An arginine on a loop marks one edge of this site on a YceI family protein from the Terrabacteria group, placing a positive charge beside a largely hydrophobic surface.

Target sequence: MSVEGIWDLSISTPIGRIKAVIDLRREGGVLTGLAHGAGEEVPLGDVVLDSDRLTWHQAITKPLRLNLAFDVTVEGDTMKGTSKAGRLPASKVTGERRAVRAAAER

Starting binder, a 67-residue minibinder: DNEEERKELEKMMEEMAKILKKLDKELDELEKKMEEGDEETREKYRRVFALYAVAAYSLIFYYFNQQ

All structures and binding changes described here are computational predictions, not experimental observations.

At the start, the binder's first helix forms salt bridges to target Arg87 through Asp24, Asp28 and Glu31. Its second helix lays Tyr52, Tyr57, Ile60, Phe61, Tyr63 and Phe64 across the target's loops and strands. Each variant edits the best design so far.

## Variant 1

Would Glu14→Asn/Tyr52→Lys/Phe61→Leu make the binder better?

Prediction: Probably not; it looks much worse. Binder Tyr52 hydrogen-bonds to the backbone of target Arg87. Lysine loses that bond and brings a positive charge near the arginine, a likely source of repulsion. Binder Leu61 keeps target Ile18 but loses Ile15 and Gly16, while position 14 only grazes the target either way. The starting design stays.

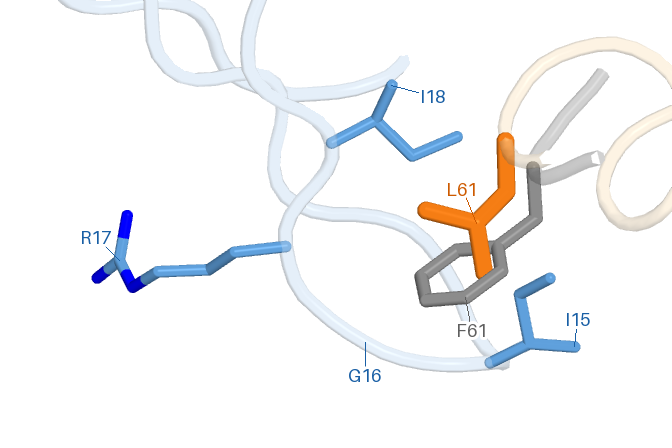
Phe61→Leu beside target Ile15, Gly16 and Ile18, with the old side chain gray, the new one orange and target residues blue. These views use one predicted model apiece and draw its polar contacts as dashes; the text goes by what most predictions agree on, which may be fewer bonds.

## Variant 2

Up, down, or flat: binding after Asp28→Ser/Phe64→Leu?

Prediction: Up. Binder Ser28 replaces a salt bridge to target Arg87 with a hydrogen bond. Binder Leu64 keeps target Ala20 but gives up Ile18, Ile60 and Leu68. These contacts do not readily explain the gain. Both edits carry forward.

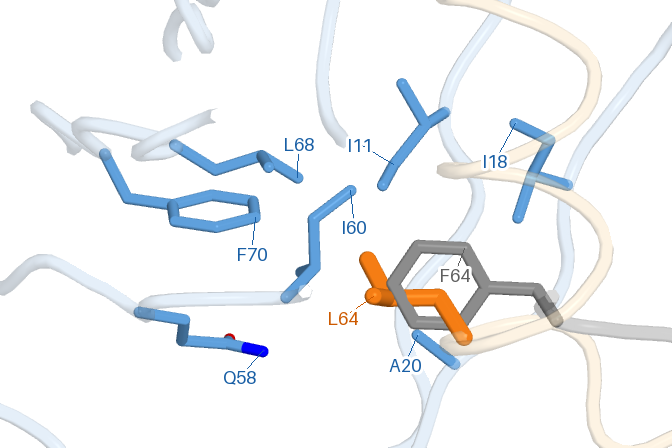
Phe64→Leu among target Ile18, Ala20, Ile60 and Leu68.

## Variant 3

Is Glu31→Asp/Tyr63→Trp likely to strengthen binding?

Prediction: No, it probably weakens it. The shorter binder Asp31 still pairs with target Arg87. Binder Trp63 keeps target Ile60, adds Gly37 and Lys62, and hydrogen-bonds to the Lys62 backbone. The first helix loses contact with target Arg65 and Leu66, which may offset those additions. Neither edit is kept.

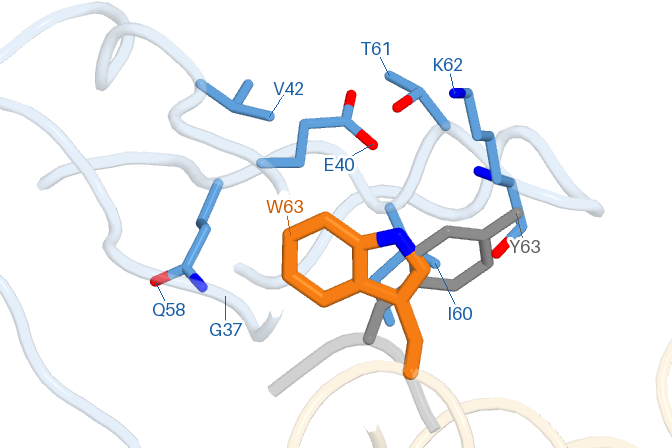
Tyr63→Trp near target Gly37, Ile60 and Lys62.

## Variant 4

What is the call on Leu27→Trp/Phe49→Tyr/Tyr63→Met: keep, cut, or indifferent?

Prediction: Cut; expected binding worsens sharply. Before the edits, binder Leu27 and Phe49 rest against target Arg87, and binder Tyr63 against target Ile60. Larger side chains might crowd the arginine, but the variant cannot be placed reliably on the target, so its contacts are unknown.

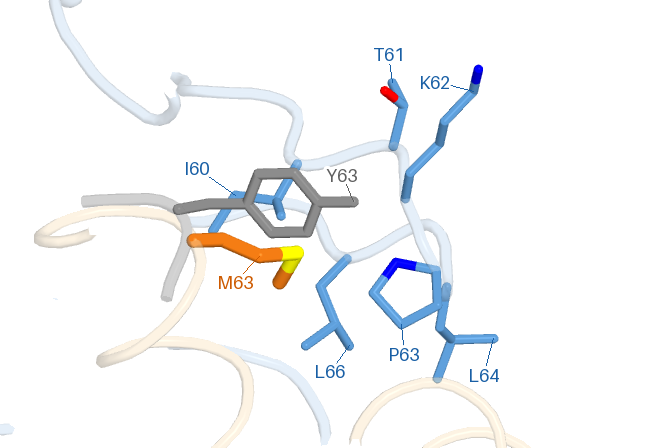
Tyr63→Met with target Ile60, Thr61, Lys62 and Pro63.

## Variant 5

Is binding preserved, improved, or reduced following Lys25→Ala/Leu64→Phe/Gln66→Gly?

Prediction: Reduced. Binder Phe64 reaches beyond target Ala20 to Ile18, Gln58 and Leu68, and position 25 makes no lasting contact either way. However, binder Gly66 loses the glutamine's hydrogen bonds to the backbone of target Lys19 and His36, along with its packing. Releasing this tail may cost more than the ring adds. The edits are dropped.

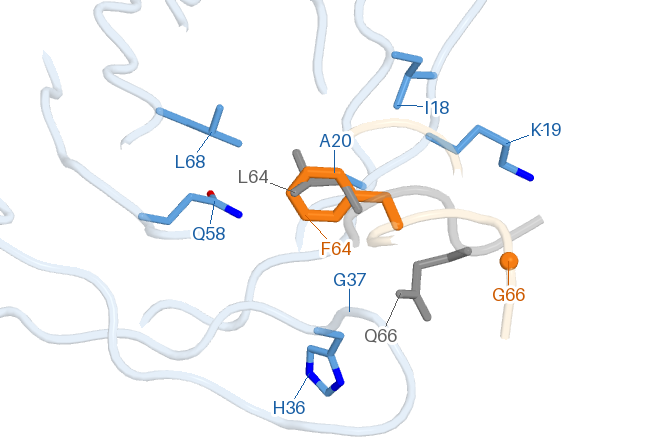
Leu64→Phe/Gln66→Gly near target Ile18, Lys19, Ala20 and His36.

## Variant 6

Would Ala17→Lys/Tyr57→Met make the binder better?

Prediction: Probably not; it looks far worse. Binder Met57 retains target Thr13, Ile15 and Leu88 but loses Pro14, and proline is a good partner for aromatic rings. Binder position 17 moves from target Arg65 to Thr61 and the Lys62 backbone, while the binder's tail loses some strand contacts. Either edit could be responsible, and neither is kept.

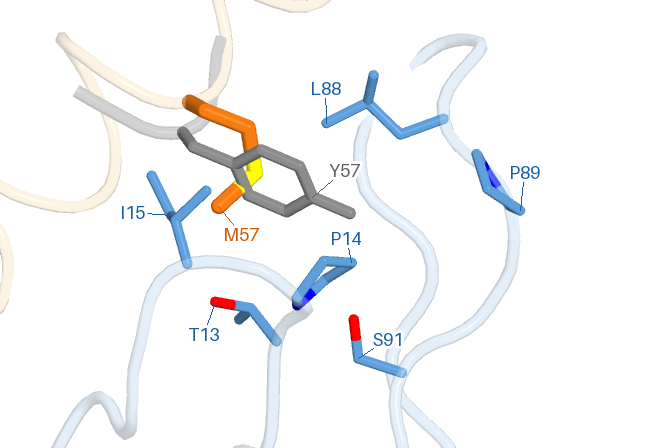
Tyr57→Met beside target Thr13, Pro14, Ile15 and Leu88.

## Variant 7

Up, down, or flat: binding after Ala17→Val/Ala56→Lys/Tyr63→Phe?

Prediction: Down, by a lot. Binder Val17 trades target Arg65 for Leu64, and binder Phe63 adds target Lys62 and Pro63. Binder Lys56 puts a long, charged chain against target Ala85 and Leu88, where alanine meets only Leu88. This may disturb nearby binder Tyr52, which loses its hydrogen bond to target Arg87. Variant 2 remains the best design so far.

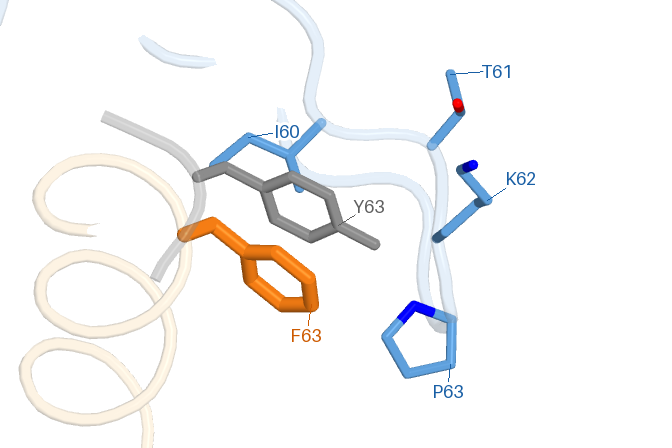
Tyr63→Phe beside target Ile60, Lys62 and Pro63.

## Variant 8

Is Leu59→Lys/Asn65→Arg likely to strengthen binding?

Prediction: No, it probably weakens it greatly. Beforehand, binder Leu59 touches target Thr61, and binder Asn65 hydrogen-bonds to the backbone of target Lys19. New positive charges near target Lys62 and Lys19 could be unfavorable, but no dependable arrangement of the complex emerges to check this. Both edits are dropped.

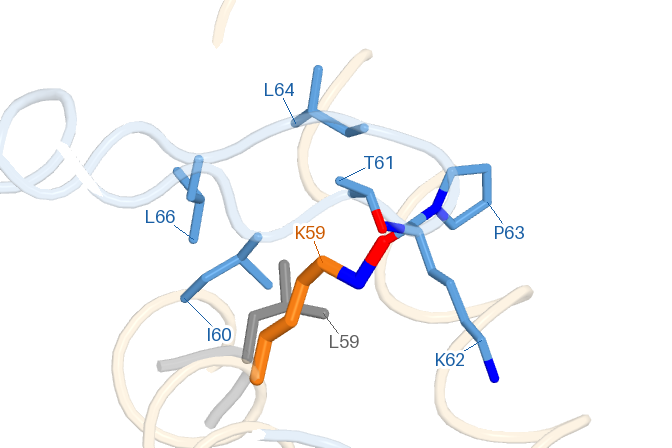
Leu59→Lys with target Thr61, Lys62, Pro63 and Leu64.

## Variant 9

Keep, cut, or indifferent: what is the call on Leu64→Tyr/Gln66→Gly?

Prediction: Cut; modelled binding worsens. Binder Tyr64 keeps target Ala20, adds Ile18 and Leu68, and hydrogen-bonds to Gln58. Binder Gly66 again lets go of target Lys19, Ala20, Val21 and His36. As in variant 5, a larger ring seems unable to make up for the released tail.

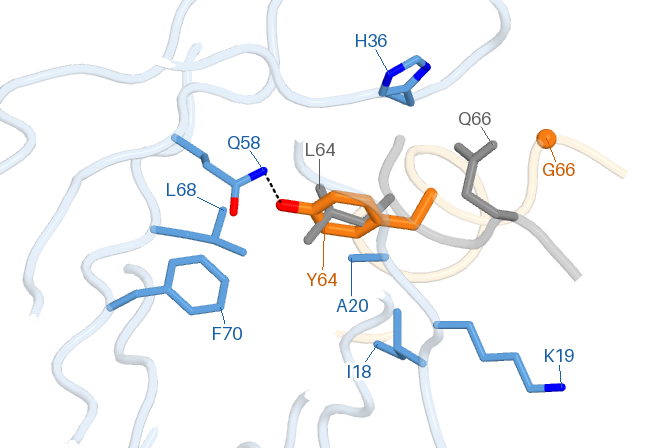
Leu64→Tyr/Gln66→Gly near target Lys19, Ala20, His36 and Gln58.

## Variant 10

Is binding preserved, improved, or reduced following Tyr52→Met/Asn65→Glu?

Prediction: Greatly reduced. Binder Met52 still lies against target Arg87 and Leu88 but has no hydroxyl to bond with the arginine's backbone. Binder Glu65 keeps the hydrogen bond to target Lys19 and adds packing there. Losing the tyrosine is therefore the likelier cause, though it is not tested alone. Neither edit carries forward.

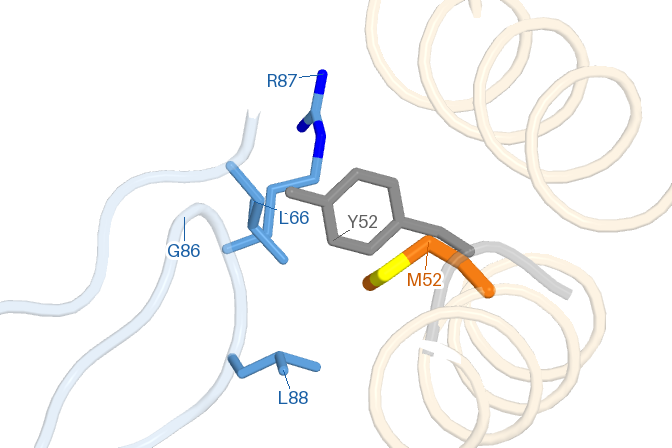
Tyr52→Met beside target Gly86, Arg87 and Leu88.

## Variant 11

Would Leu20→Phe/Tyr63→Trp/Leu64→Phe make the binder better?

Prediction: Probably, yes. Binder Phe20 spans target Leu64 and Leu66, where leucine reaches only Leu66. Binder Trp63 extends from target Ile60 to His36, Gly37, Ala38 and Val42, with a hydrogen bond to Thr61 and a backbone bond to Ala38. Binder Phe64 regains target Ile18 and Leu68.

The rings plausibly cover this hydrophobic surface more fully. Since Trp63 and Phe64 each appear in poorer variants too, credit belongs to the combination. All three edits carry forward.

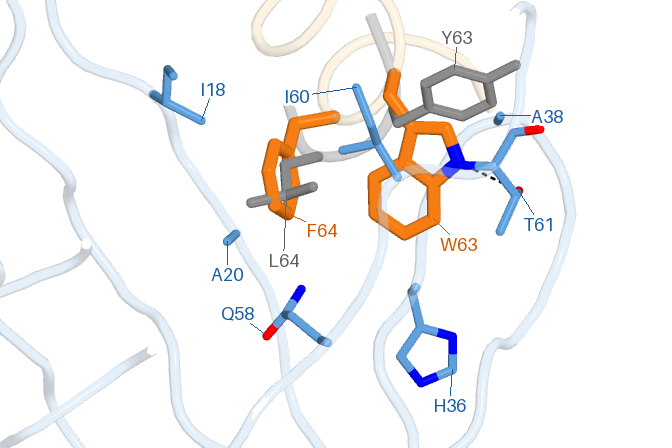
Tyr63→Trp/Leu64→Phe among target Ile18, Ala20, Ala38, Ile60 and Thr61.

## Variant 12

Up, down, or flat: binding after Glu31→Asp/Glu43→Arg/Phe61→Asp?

Prediction: Flat. Binder Asp31 maintains the salt bridge to target Arg87, and position 43 stays off the interface. Binder Phe61 covers target Thr13 and Ile15 through Ile18, whereas aspartate touches only Ile18. New hydrogen bonds, from binder Trp63 to target Glu40 and binder Asn65 to target Lys19, may compensate. Variant 11 remains the best design so far.

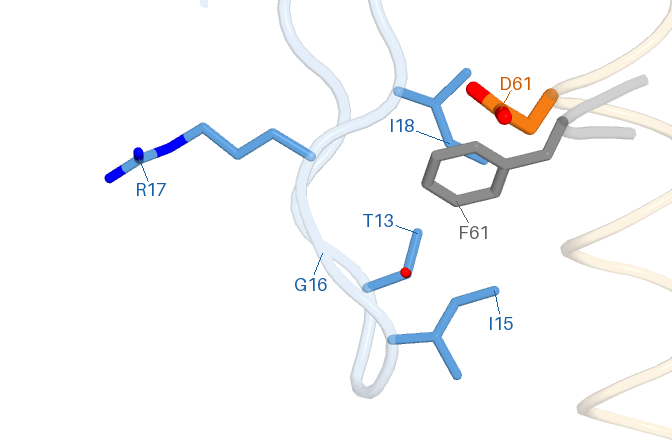
Phe61→Asp beside target Thr13, Ile15, Arg17 and Ile18.

## Variant 13

Is Glu5→Arg/Asp38→Ser/Gln66→Gly likely to strengthen binding?

Prediction: No, probably neutral. Binder positions 5 and 38 have no persistent target contact before or after. Binder Gln66 now holds only target Ala38, so glycine removes less than in variants 5 and 9, which may explain the tolerance. The edits are not adopted.

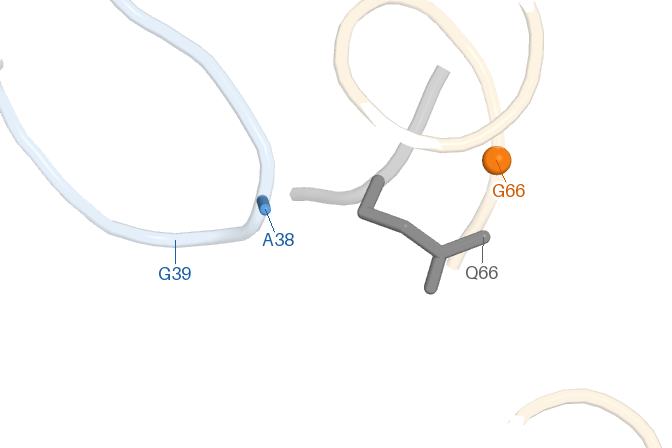
Gln66→Gly near target Ala38 and Gly39.

## Variant 14

What is the call on Tyr52→Val/Tyr57→Met: keep, cut, or indifferent?

Prediction: Cut; computed binding worsens severely. Both binder tyrosines touch target Leu88, with Tyr52 also bonding to target Arg87 and Tyr57 covering target Thr13 through Ile15. The variant yields no trustworthy bound structure, but its outcome agrees with every earlier replacement of either ring.

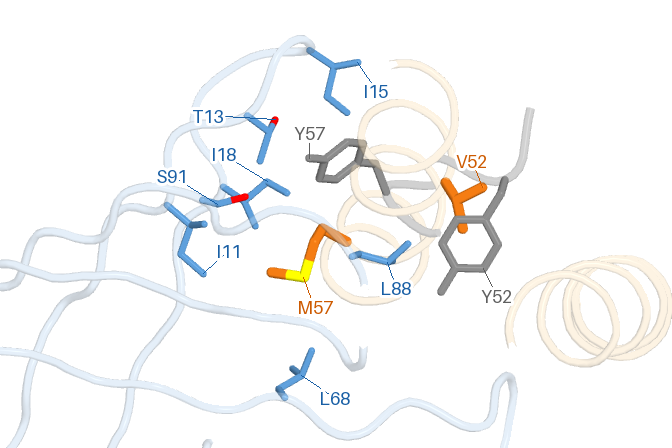
Tyr52→Val/Tyr57→Met with target Thr13, Ile15 and Leu88.

## Variant 15

Is binding preserved, improved, or reduced following Lys21→Leu/Phe61→Asp/Gln66→Gly?

Prediction: Preserved. Binder Leu21 touches target Leu64, as the lysine does. Binder Asp61 retains only target Ile18, and binder Gly66 releases target Ala38. The hydrogen bonds gained in variant 12 reappear and may balance these losses. The best design so far is unchanged.

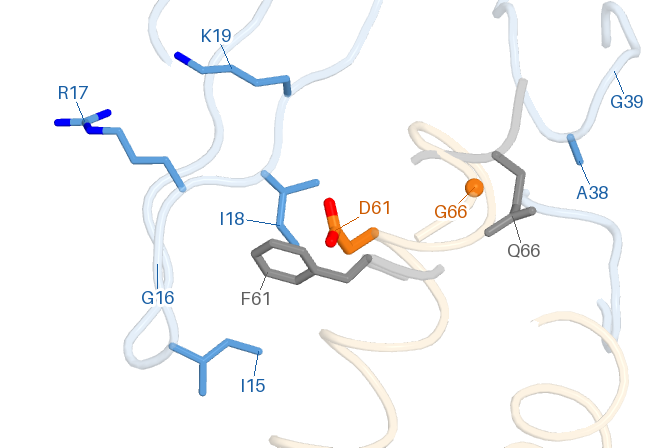
Phe61→Asp/Gln66→Gly near target Ile15, Ile18 and Ala38.

## Variant 16

Would Ser58→Leu/Phe61→Asp make the binder better?

Prediction: Probably not; it looks unchanged. Binder Leu58 settles against target Ile15, which serine only brushes, while binder Asp61 again keeps just target Ile18. Aspartate is also tolerated without Leu58, suggesting that the Phe61 ring is dispensable here. Neither edit is kept.

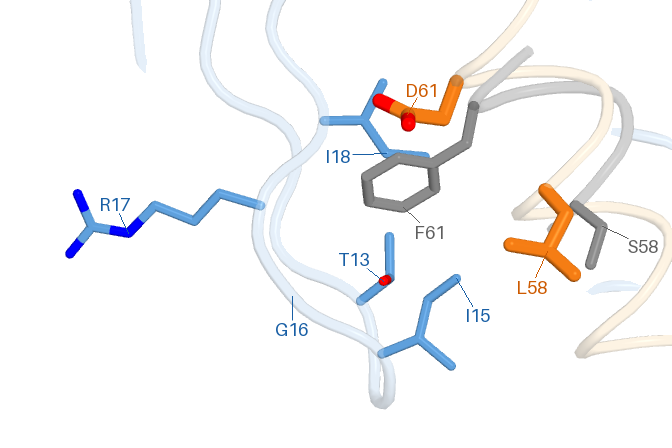
Ser58→Leu/Phe61→Asp beside target Thr13, Ile15 and Ile18.

## What the target wants

The overall best is variant 11, predicted to be far better than the start. It carries Leu20→Phe/Asp28→Ser/Tyr63→Trp, with position 64 back to its original phenylalanine.

Final sequence: DNEEERKELEKMMEEMAKIFKKLDKELSELEKKMEEGDEETREKYRRVFALYAVAAYSLIFYWFNQQ

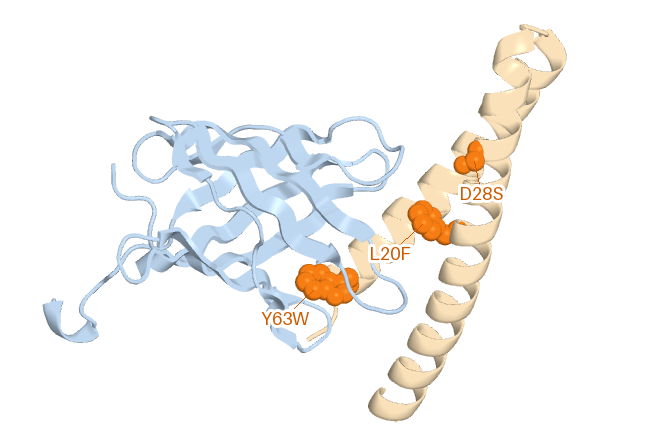
The final complex, with the target pale blue, the binder pale orange and side chains that differ from the start as orange spheres.

The predictions favor tyrosines at binder positions 52 and 57, one bonding to the backbone of target Arg87 and the other covering target Pro14 and its neighbors. Every variant replacing either fares much worse, although none changes one alone. Around the arginine, the favored binder supplies acids at 24 and 31, serine at 28, and nonpolar Leu27 and Phe49.

On the hydrophobic surface, the predictions favor three binder aromatics together: Phe20 against target Leu64 and Leu66, Trp63 between target Ala38 and Ile60, and Phe64 against target Ile18, Ala20 and Leu68. With these present, binder positions 61 and 66 tolerate aspartate and glycine.

The predictions argue against lysine at binder positions 52, 56 or 59, extra bulk beside target Arg87, and glycine at binder position 66 while the tail grips the target's strands. Each of these cautions is inferred from edits made in combination.